# Nanobody mutations against 7,8-dihydroneopterin aldolase

The target was 7,8-dihydroneopterin aldolase from Tissierellia bacterium.

Target sequence: MTKLLIEDLEVYGYHGVYDFEKTKGQPFVLNCQVKLKDQGDIADDLADTISYVDVLDTLVEGFSQTAYDLVEYAAQEICRQILALDDRIEEVCLRIMKTDPPVEARLSGLGVEVCRSSI

Starting nanobody, numbered sequentially along the chain: QVQLQESGGGLVQAGSSLRLACAATGSISSITAIGWYRQAPGKQRGMVAIINSDGDTFYADSVKGRFTISRDNAKNTVYLQMNSLKPEDTATYYCHAMRLKDASPKAVVDNYWGQGTQVTVSS

The predicted pose of the binder on its target:
């Protein structure tokens, strides 16, 4: 089983229900796992793996080009976009964390994790 | 649209300072956030520092206390002052601007990128 892992990707975005989130934005941290379908042993050939650059571009641009009310909806849509990159992708899990959330509680972050499968 | 032109990159020794500049031209009145992303070889492109339209500033954890973002509205230029540079700061630094086109639940955010400027920090 092969997974591509993207950890602690810092991005700026406008997702959220509060007006200041939508107009001013805030920083987020993304963590993504891309599970590949079982294909047995692979050769040392770029055709036998997926492009992590395409996944990274989809994360940054997909997250930055939209401003949804619900971060879980943003995660869902980005997972769908990543799944569409290559038929060999079986599952995508994306965690989106607000690193400075607009709450009174003392937290290190607040967020969601969404997984989507090709099946 | 929006054009971004970066300057100020270079090769420096660890502990040194550099100042990056990003000049914005074009349809700049509606830019809602502008700043810097960086990408080192073999790593993802990630946020470094952002200044929004209200003047609020945000920094990646790895640069807090060392980097300062500022804006000169008269010149439509954003600066990144980079102090106490470390070899891990070596990357291509991209100016990045964001513009909200619509505040509805399906709002579109336009993203603009500069060409990138190389910063190399030797030990």
């Amino acid at each position: 089983m092969t997974k591509l892992l993207i950890e602690d990707l810092e991005v700026y975005g406008y997702h959220g229900v509060y007006d200041f989130e939508k107009t001013k934005g805030q920083p987020f941290v993304l963590n993504c796992q891309v599970k590949l379908k079982d294909q047995g042993d692979i050769a040392d050939d770029l055709a036998d793996t997926i492009s992590y650059v395409d996944v990274l571009d989809t994360l940054v641009e997909g997250f930055s080009q939209t401003a949804y009310d619900l971060v879980e909806y943003a995660a869902q849509e980005i997972c769908r976009q990543i799944l569409a990159l290559d038929d060999r992708i079986e599952e995508v899990c994306l965690r989106i964390m607000k690193t400075d959330p607009p709450v009174e509680a003392r937290l290190s972050g607040l967020g969601v994790e969404v997984c989507r499968s090709s099946i | 649209q929006v054009q971004l032109q970066e300057s100020g990159g270079g090769l420096v020794q660890a502990g040194s300072s550099l100042r990056l500049a990003c000049a914005a031209t074009g349809s700049i009145s509606s830019i809602t956030a502008i700043g810097w992303y960086r990408q080192a070889p073999g790593k993802q492109r990630g946020m470094v520092a952002i200044i929004n339209s209200d003047g609020d500033t945000f920094y990646a954890d790895s640069v807090k206390g060392r980097f300062t973002i500022s804006r000169d509205n008269a010149k439509n230029t954003v600066y990144l002052q980079m102090n106490s540079l470390k070899p891990e700061d070596t990357a291509t630094y991209y100016c990045h601007a964001m513009r909200l086109k619509d505040a509805s639940p399906k709002a579109v955010v336009d993203n603009y990128w500069g060409q990138g400027t190389q910063v190399t920090v030797s030990s």

All structures and binding outcomes here were predicted by computer, and none was measured.

## Trial 1: I50G

I50G, in CDR2, was predicted to be severely damaging. Isoleucine had rested against target Y12, and with glycine no reliable complex emerged. Removing the side chain probably stripped hydrophobic support from that aromatic ring.

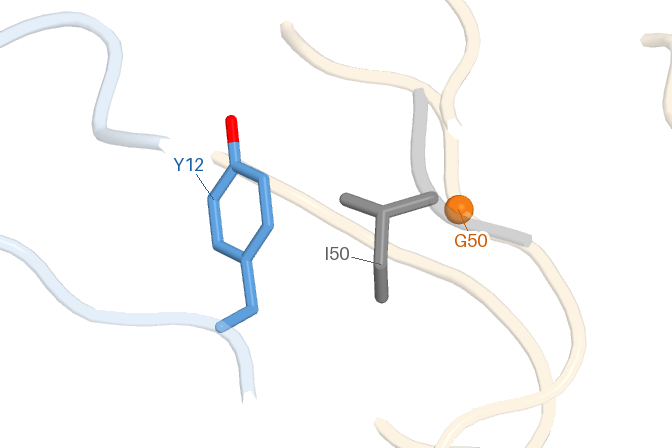
I50G beside target Y12, with the old side chain in gray, the new in orange and target residues in blue. Each close-up shows one of several predicted models, with close polar atoms joined by dashes; the text goes by what most predictions agree on, which may be fewer bonds.

## Trial 2: T32Y and D54W

Together, T32Y in CDR1 and D54W in CDR2 had a strongly negative predicted effect. Binder T32 had packed and hydrogen-bonded with target Y14, while binder D54 had formed a salt bridge with target K24. The variant's placement was uncertain; added bulk, the lost charge pair or both could have been responsible.

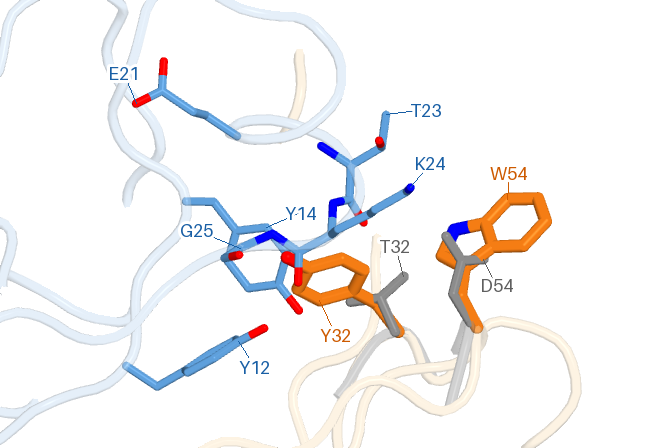
T32Y and D54W, overlaid on the earlier pose, near target Y14 and K24.

## Trial 3: A33E

The CDR1 mutation A33E was predicted to be highly damaging. Alanine had sat against target Y12, and glutamate left no dependable binding pose. A longer, charged side chain may have been hard to accommodate beside the ring.

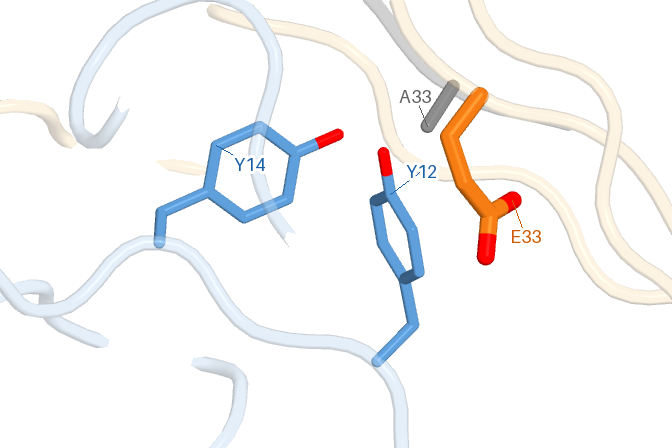
A33E with target Y12 and Y14.

## Trial 4: T32I and I50Q

For T32I with I50Q, the predicted effect was sharply negative, and the complex could not be modelled reliably. Isoleucine removed the hydroxyl near target Y14, while glutamine put a polar amide where the binder had packed against target Y12. Either could explain the result.

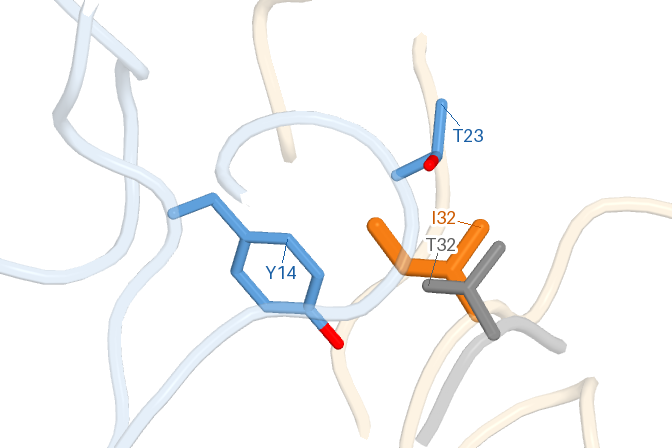
T32I with target Y14 and T23.

## Trial 5: T32N

T32N alone was predicted to be advantageous. Like threonine, asparagine packed against target Y14, but the hydrogen bond now came from the binder's backbone. Binder V109 lost its contact with Y14, so the contacts did not readily explain the gain. This variant became the working design.

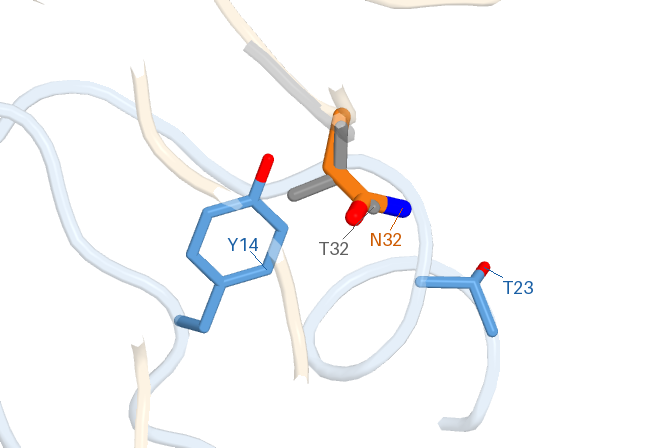
T32N with target Y14 and T23.

## Trial 6: N52Q

N52Q, in CDR2, had a large negative predicted effect. Asparagine had only grazed target Y12 and K24, yet lengthening it by one methylene left no trustworthy pose. Space may have been tight, although such faint contacts offered little explanation.

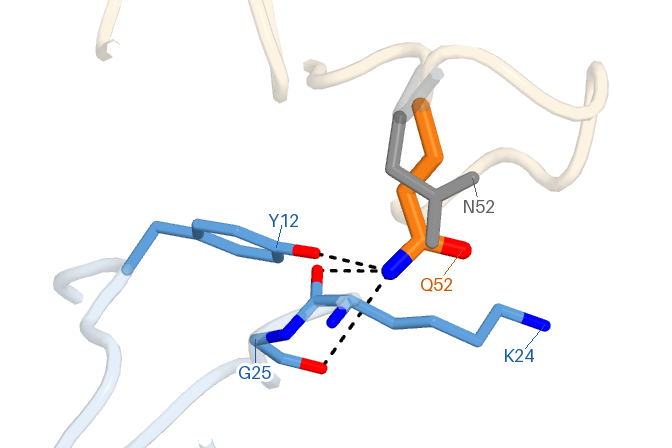
N52Q with target Y12, K24 and G25.

## Trial 7: V109Y and N111S

The CDR3 pair V109Y and N111S was predicted to be very damaging. Binder V109 had lain against target Q65 and T66, sharing a backbone hydrogen bond with Q65, and binder N111 had bonded to the backbone of target S64. The variant had no convincing placement. Tyrosine may have crowded this stretch, or serine may have fallen short of it.

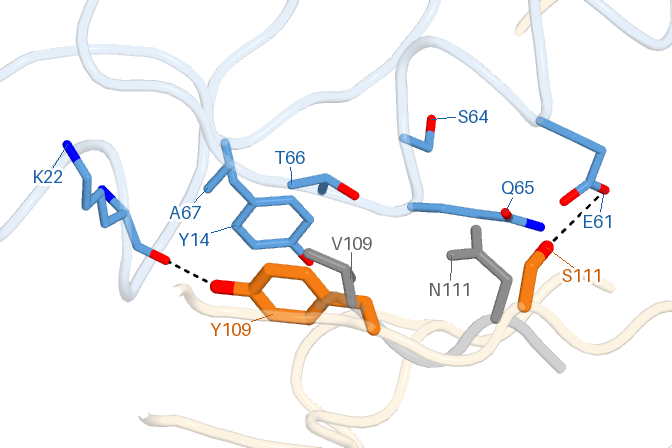
V109Y and N111S near target S64, Q65 and T66.

## Trial 8: A107R and V108W

Combining A107R and V108W in CDR3 gave a positive predicted effect. Alanine had made only a backbone hydrogen bond with target A67. Arginine bonded to the backbones of target Y14 and A67, packed against K22 and A67, and formed a salt bridge with D69, which may have offset the nearby positive charge of K22. Tryptophan, like valine, merely brushed target Q65, and binder N32 stopped packing against Y14. Both mutations entered the working design.

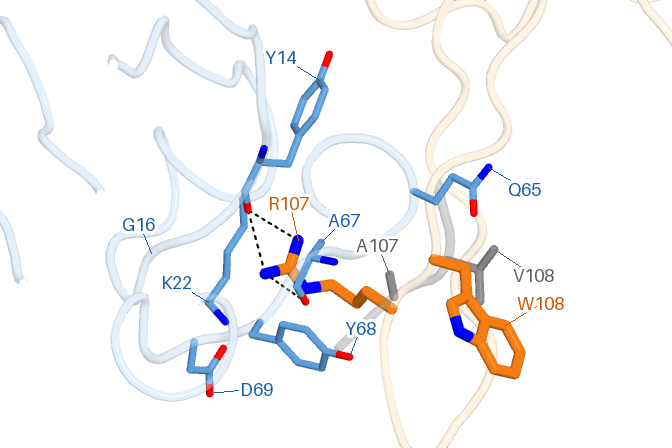
A107R and V108W with target Y14, K22, Q65, A67 and D69.

## Trial 9: A33Y

A33Y was predicted to be heavily damaging. Replacing the methyl group that touched target Y12 with a ring left the pose unresolved. Since glutamate had fared similarly, limited room seemed a likelier explanation than charge alone.

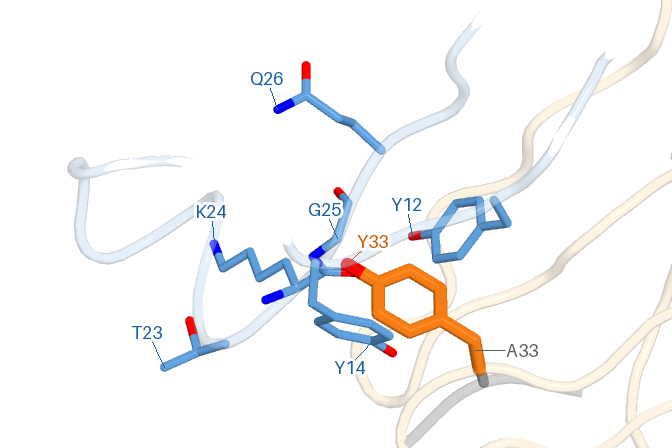
A33Y, overlaid on the earlier pose, near target Y12 and Y14.

## Trial 10: N52S and L100Q

The predicted effect of N52S with the CDR3 mutation L100Q was strongly negative. In the working design, binder N52 had bonded to the backbone of target K24, and binder L100 had packed against target Y14 and T23. No reliable complex remained, perhaps because serine lacked reach or glutamine was too polar.

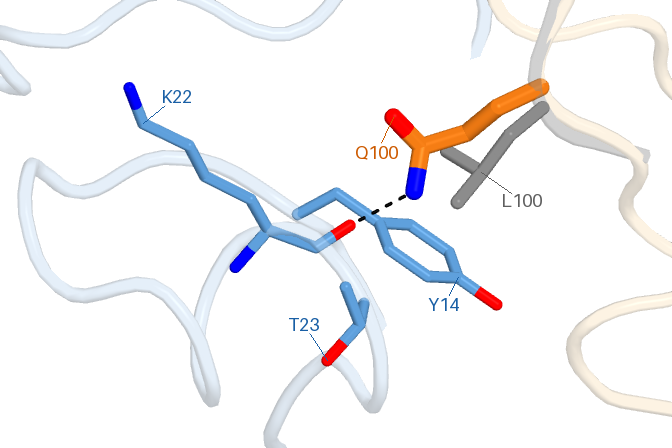
L100Q with target Y14, K22 and T23.

## Trial 11: D54Y and M98D

D54Y with M98D, in CDR3, was predicted to be severely damaging and yielded no credible pose. Tyrosine could not preserve the salt bridge to target K24. Aspartate introduced a charge where methionine had packed against target Y12, Y14 and S64. Their separate costs remained unknown.

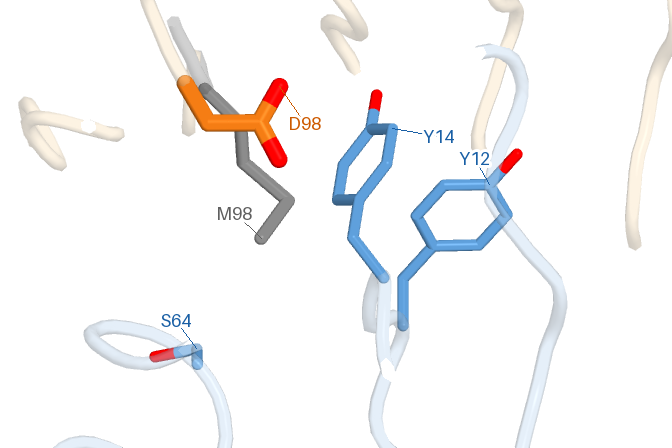
M98D, overlaid on the earlier pose, with target Y12, Y14 and S64.

## Trial 12: W108V

Reverting with W108V was predicted to be tolerated, with essentially no change. Both residues made only marginal contact with target Q65. Because this variant retained R107, it pointed to arginine as the source of the gain in trial 8. The working design kept W108.

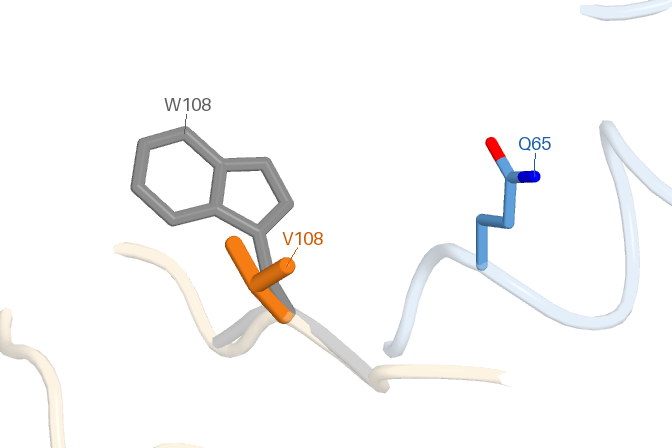
W108V with target Q65.

## Trial 13: M98Q and N111L

M98Q and N111L, both in CDR3, were jointly predicted to be advantageous. Glutamine gave up methionine's packing against target Y12 and S64 but stayed against Y14, adding hydrogen bonds to Y14 and the Y12 backbone. Leucine traded asparagine's hydrogen bonds with target S64 for broader packing across E61, S64 and Q65 on a helix.

Binder N32 regained packing against Y14 and exchanged its bond to that residue for one to the target T23 backbone. Binder Y37 gained contact with target V11, while binder N52 lost its bond to target K24. Both mutations joined the working design, their individual contributions unresolved.

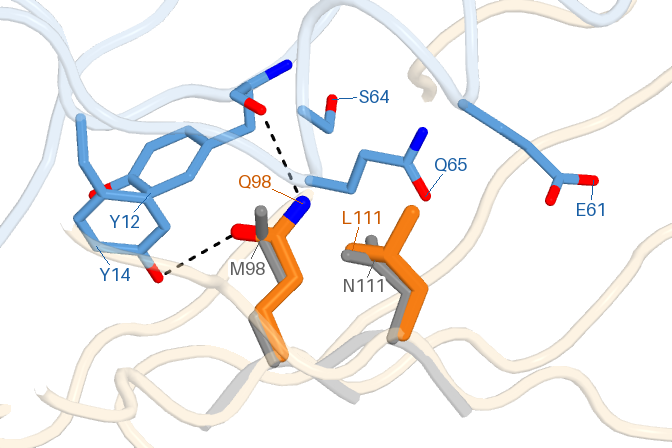
M98Q and N111L with target Y12, Y14, E61, S64 and Q65.

## Trial 14: V109I and L111N

V109I with the reversion L111N had a negative predicted effect. Isoleucine kept valine's contacts and added target S64 and T66. Asparagine restored a bond to the S64 backbone but lost packing against target E61 and Q65. Binder Y37 also lost contact with target V11 and V60, and binder Q98 lost its bond to the target Y12 backbone. Reduced helix coverage was a plausible cause, though isoleucine could also have shifted the fit.

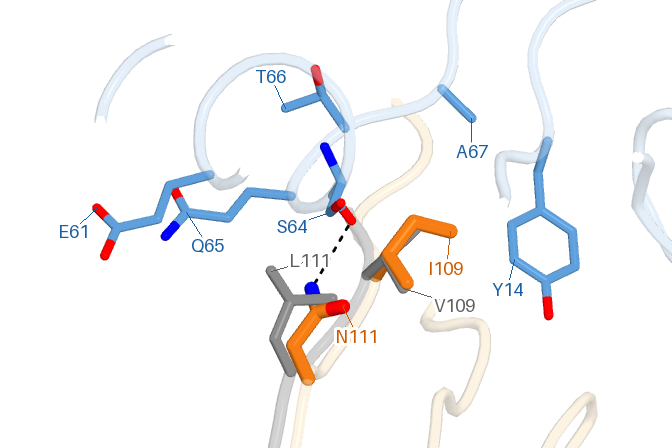
V109I and L111N with target E61, S64, Q65 and T66.

## Trial 15: L100P and A103E

The CDR3 mutations L100P and A103E were predicted to be tolerated, leaving the outcome about level. Proline kept leucine's contact with target Y14 but not T23, and neither residue at binder position 103 touched the target consistently. Binder N32 swapped its Y14 packing and T23 bond for hydrogen bonds to target Y14 and the K24 backbone, plus K24 packing, possibly compensating. Neither mutation was kept.

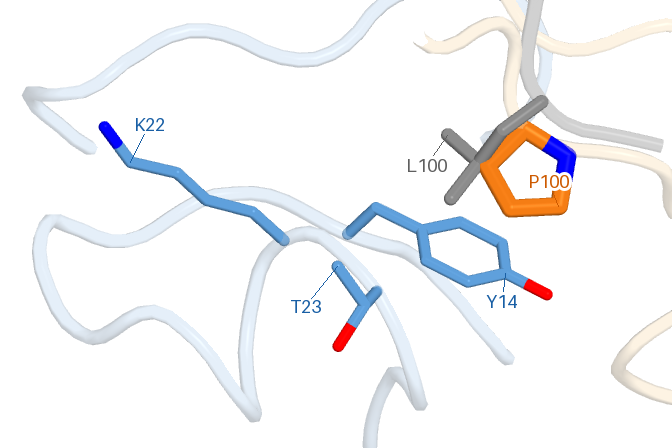
L100P with target Y14, K22 and T23.

## Trial 16: Q98R

Q98R produced a large negative predicted effect. Glutamine had hydrogen-bonded with target Y14 and the Y12 backbone, whereas arginine gave no dependable pose. As methionine had also been accommodated, this site appeared to suit neutral side chains of moderate size.

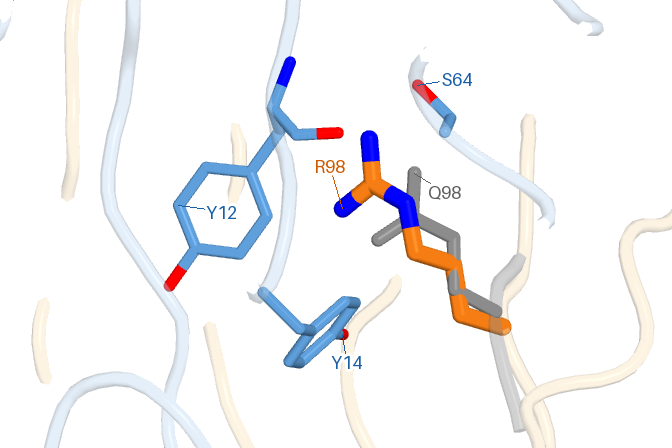
Q98R, overlaid on the earlier pose, with target Y12, Y14 and S64.

## The final design

The best design came from trial 13 and carried T32N, M98Q, A107R, V108W and N111L. It was predicted to be far better than the start, with a confidently modelled interface.

Final sequence: QVQLQESGGGLVQAGSSLRLACAATGSISSINAIGWYRQAPGKQRGMVAIINSDGDTFYADSVKGRFTISRDNAKNTVYLQMNSLKPEDTATYYCHAQRLKDASPKRWVDLYWGQGTQVTVSS

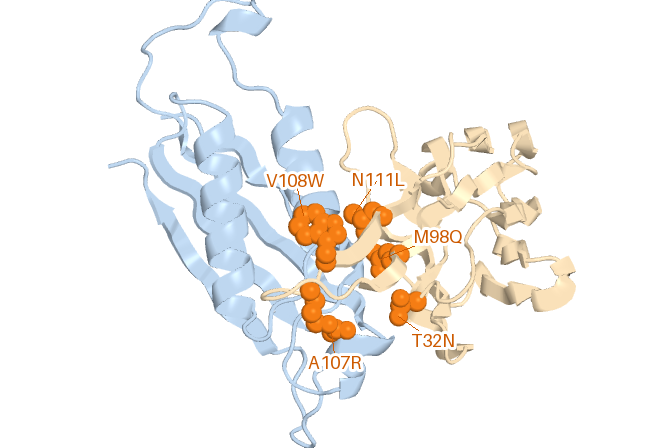
The final complex, with the target pale blue, the binder pale orange and the mutated side chains as orange spheres.

## What the predictions favored

Target Y12 and Y14 were central. Around Y12, the predictions favored a small residue at binder position 33 and hydrophobic bulk at 50. Beside Y14, they favored asparagine at 32 and a neutral side chain at 98, with glutamine performing best alongside L111 on the target helix.

Arginine was favored at binder position 107. In the final model it contacted target K22 and A67, although the earlier D69 salt bridge was absent. Binder D54, paired with target K24, and binder V109, bonded to the target Q65 backbone, looked worth keeping, but were only changed in pairs. Binder framework residues Y37, Q44, M47 and F58 also supported the interface, mainly along target E7 to Y12, and went untested.

The predictions argued against enlarging binder A33, lengthening N52, removing the I50 side chain or placing a charge at 98. They were more permissive at 108 and, in one paired trial, at 100 and 103.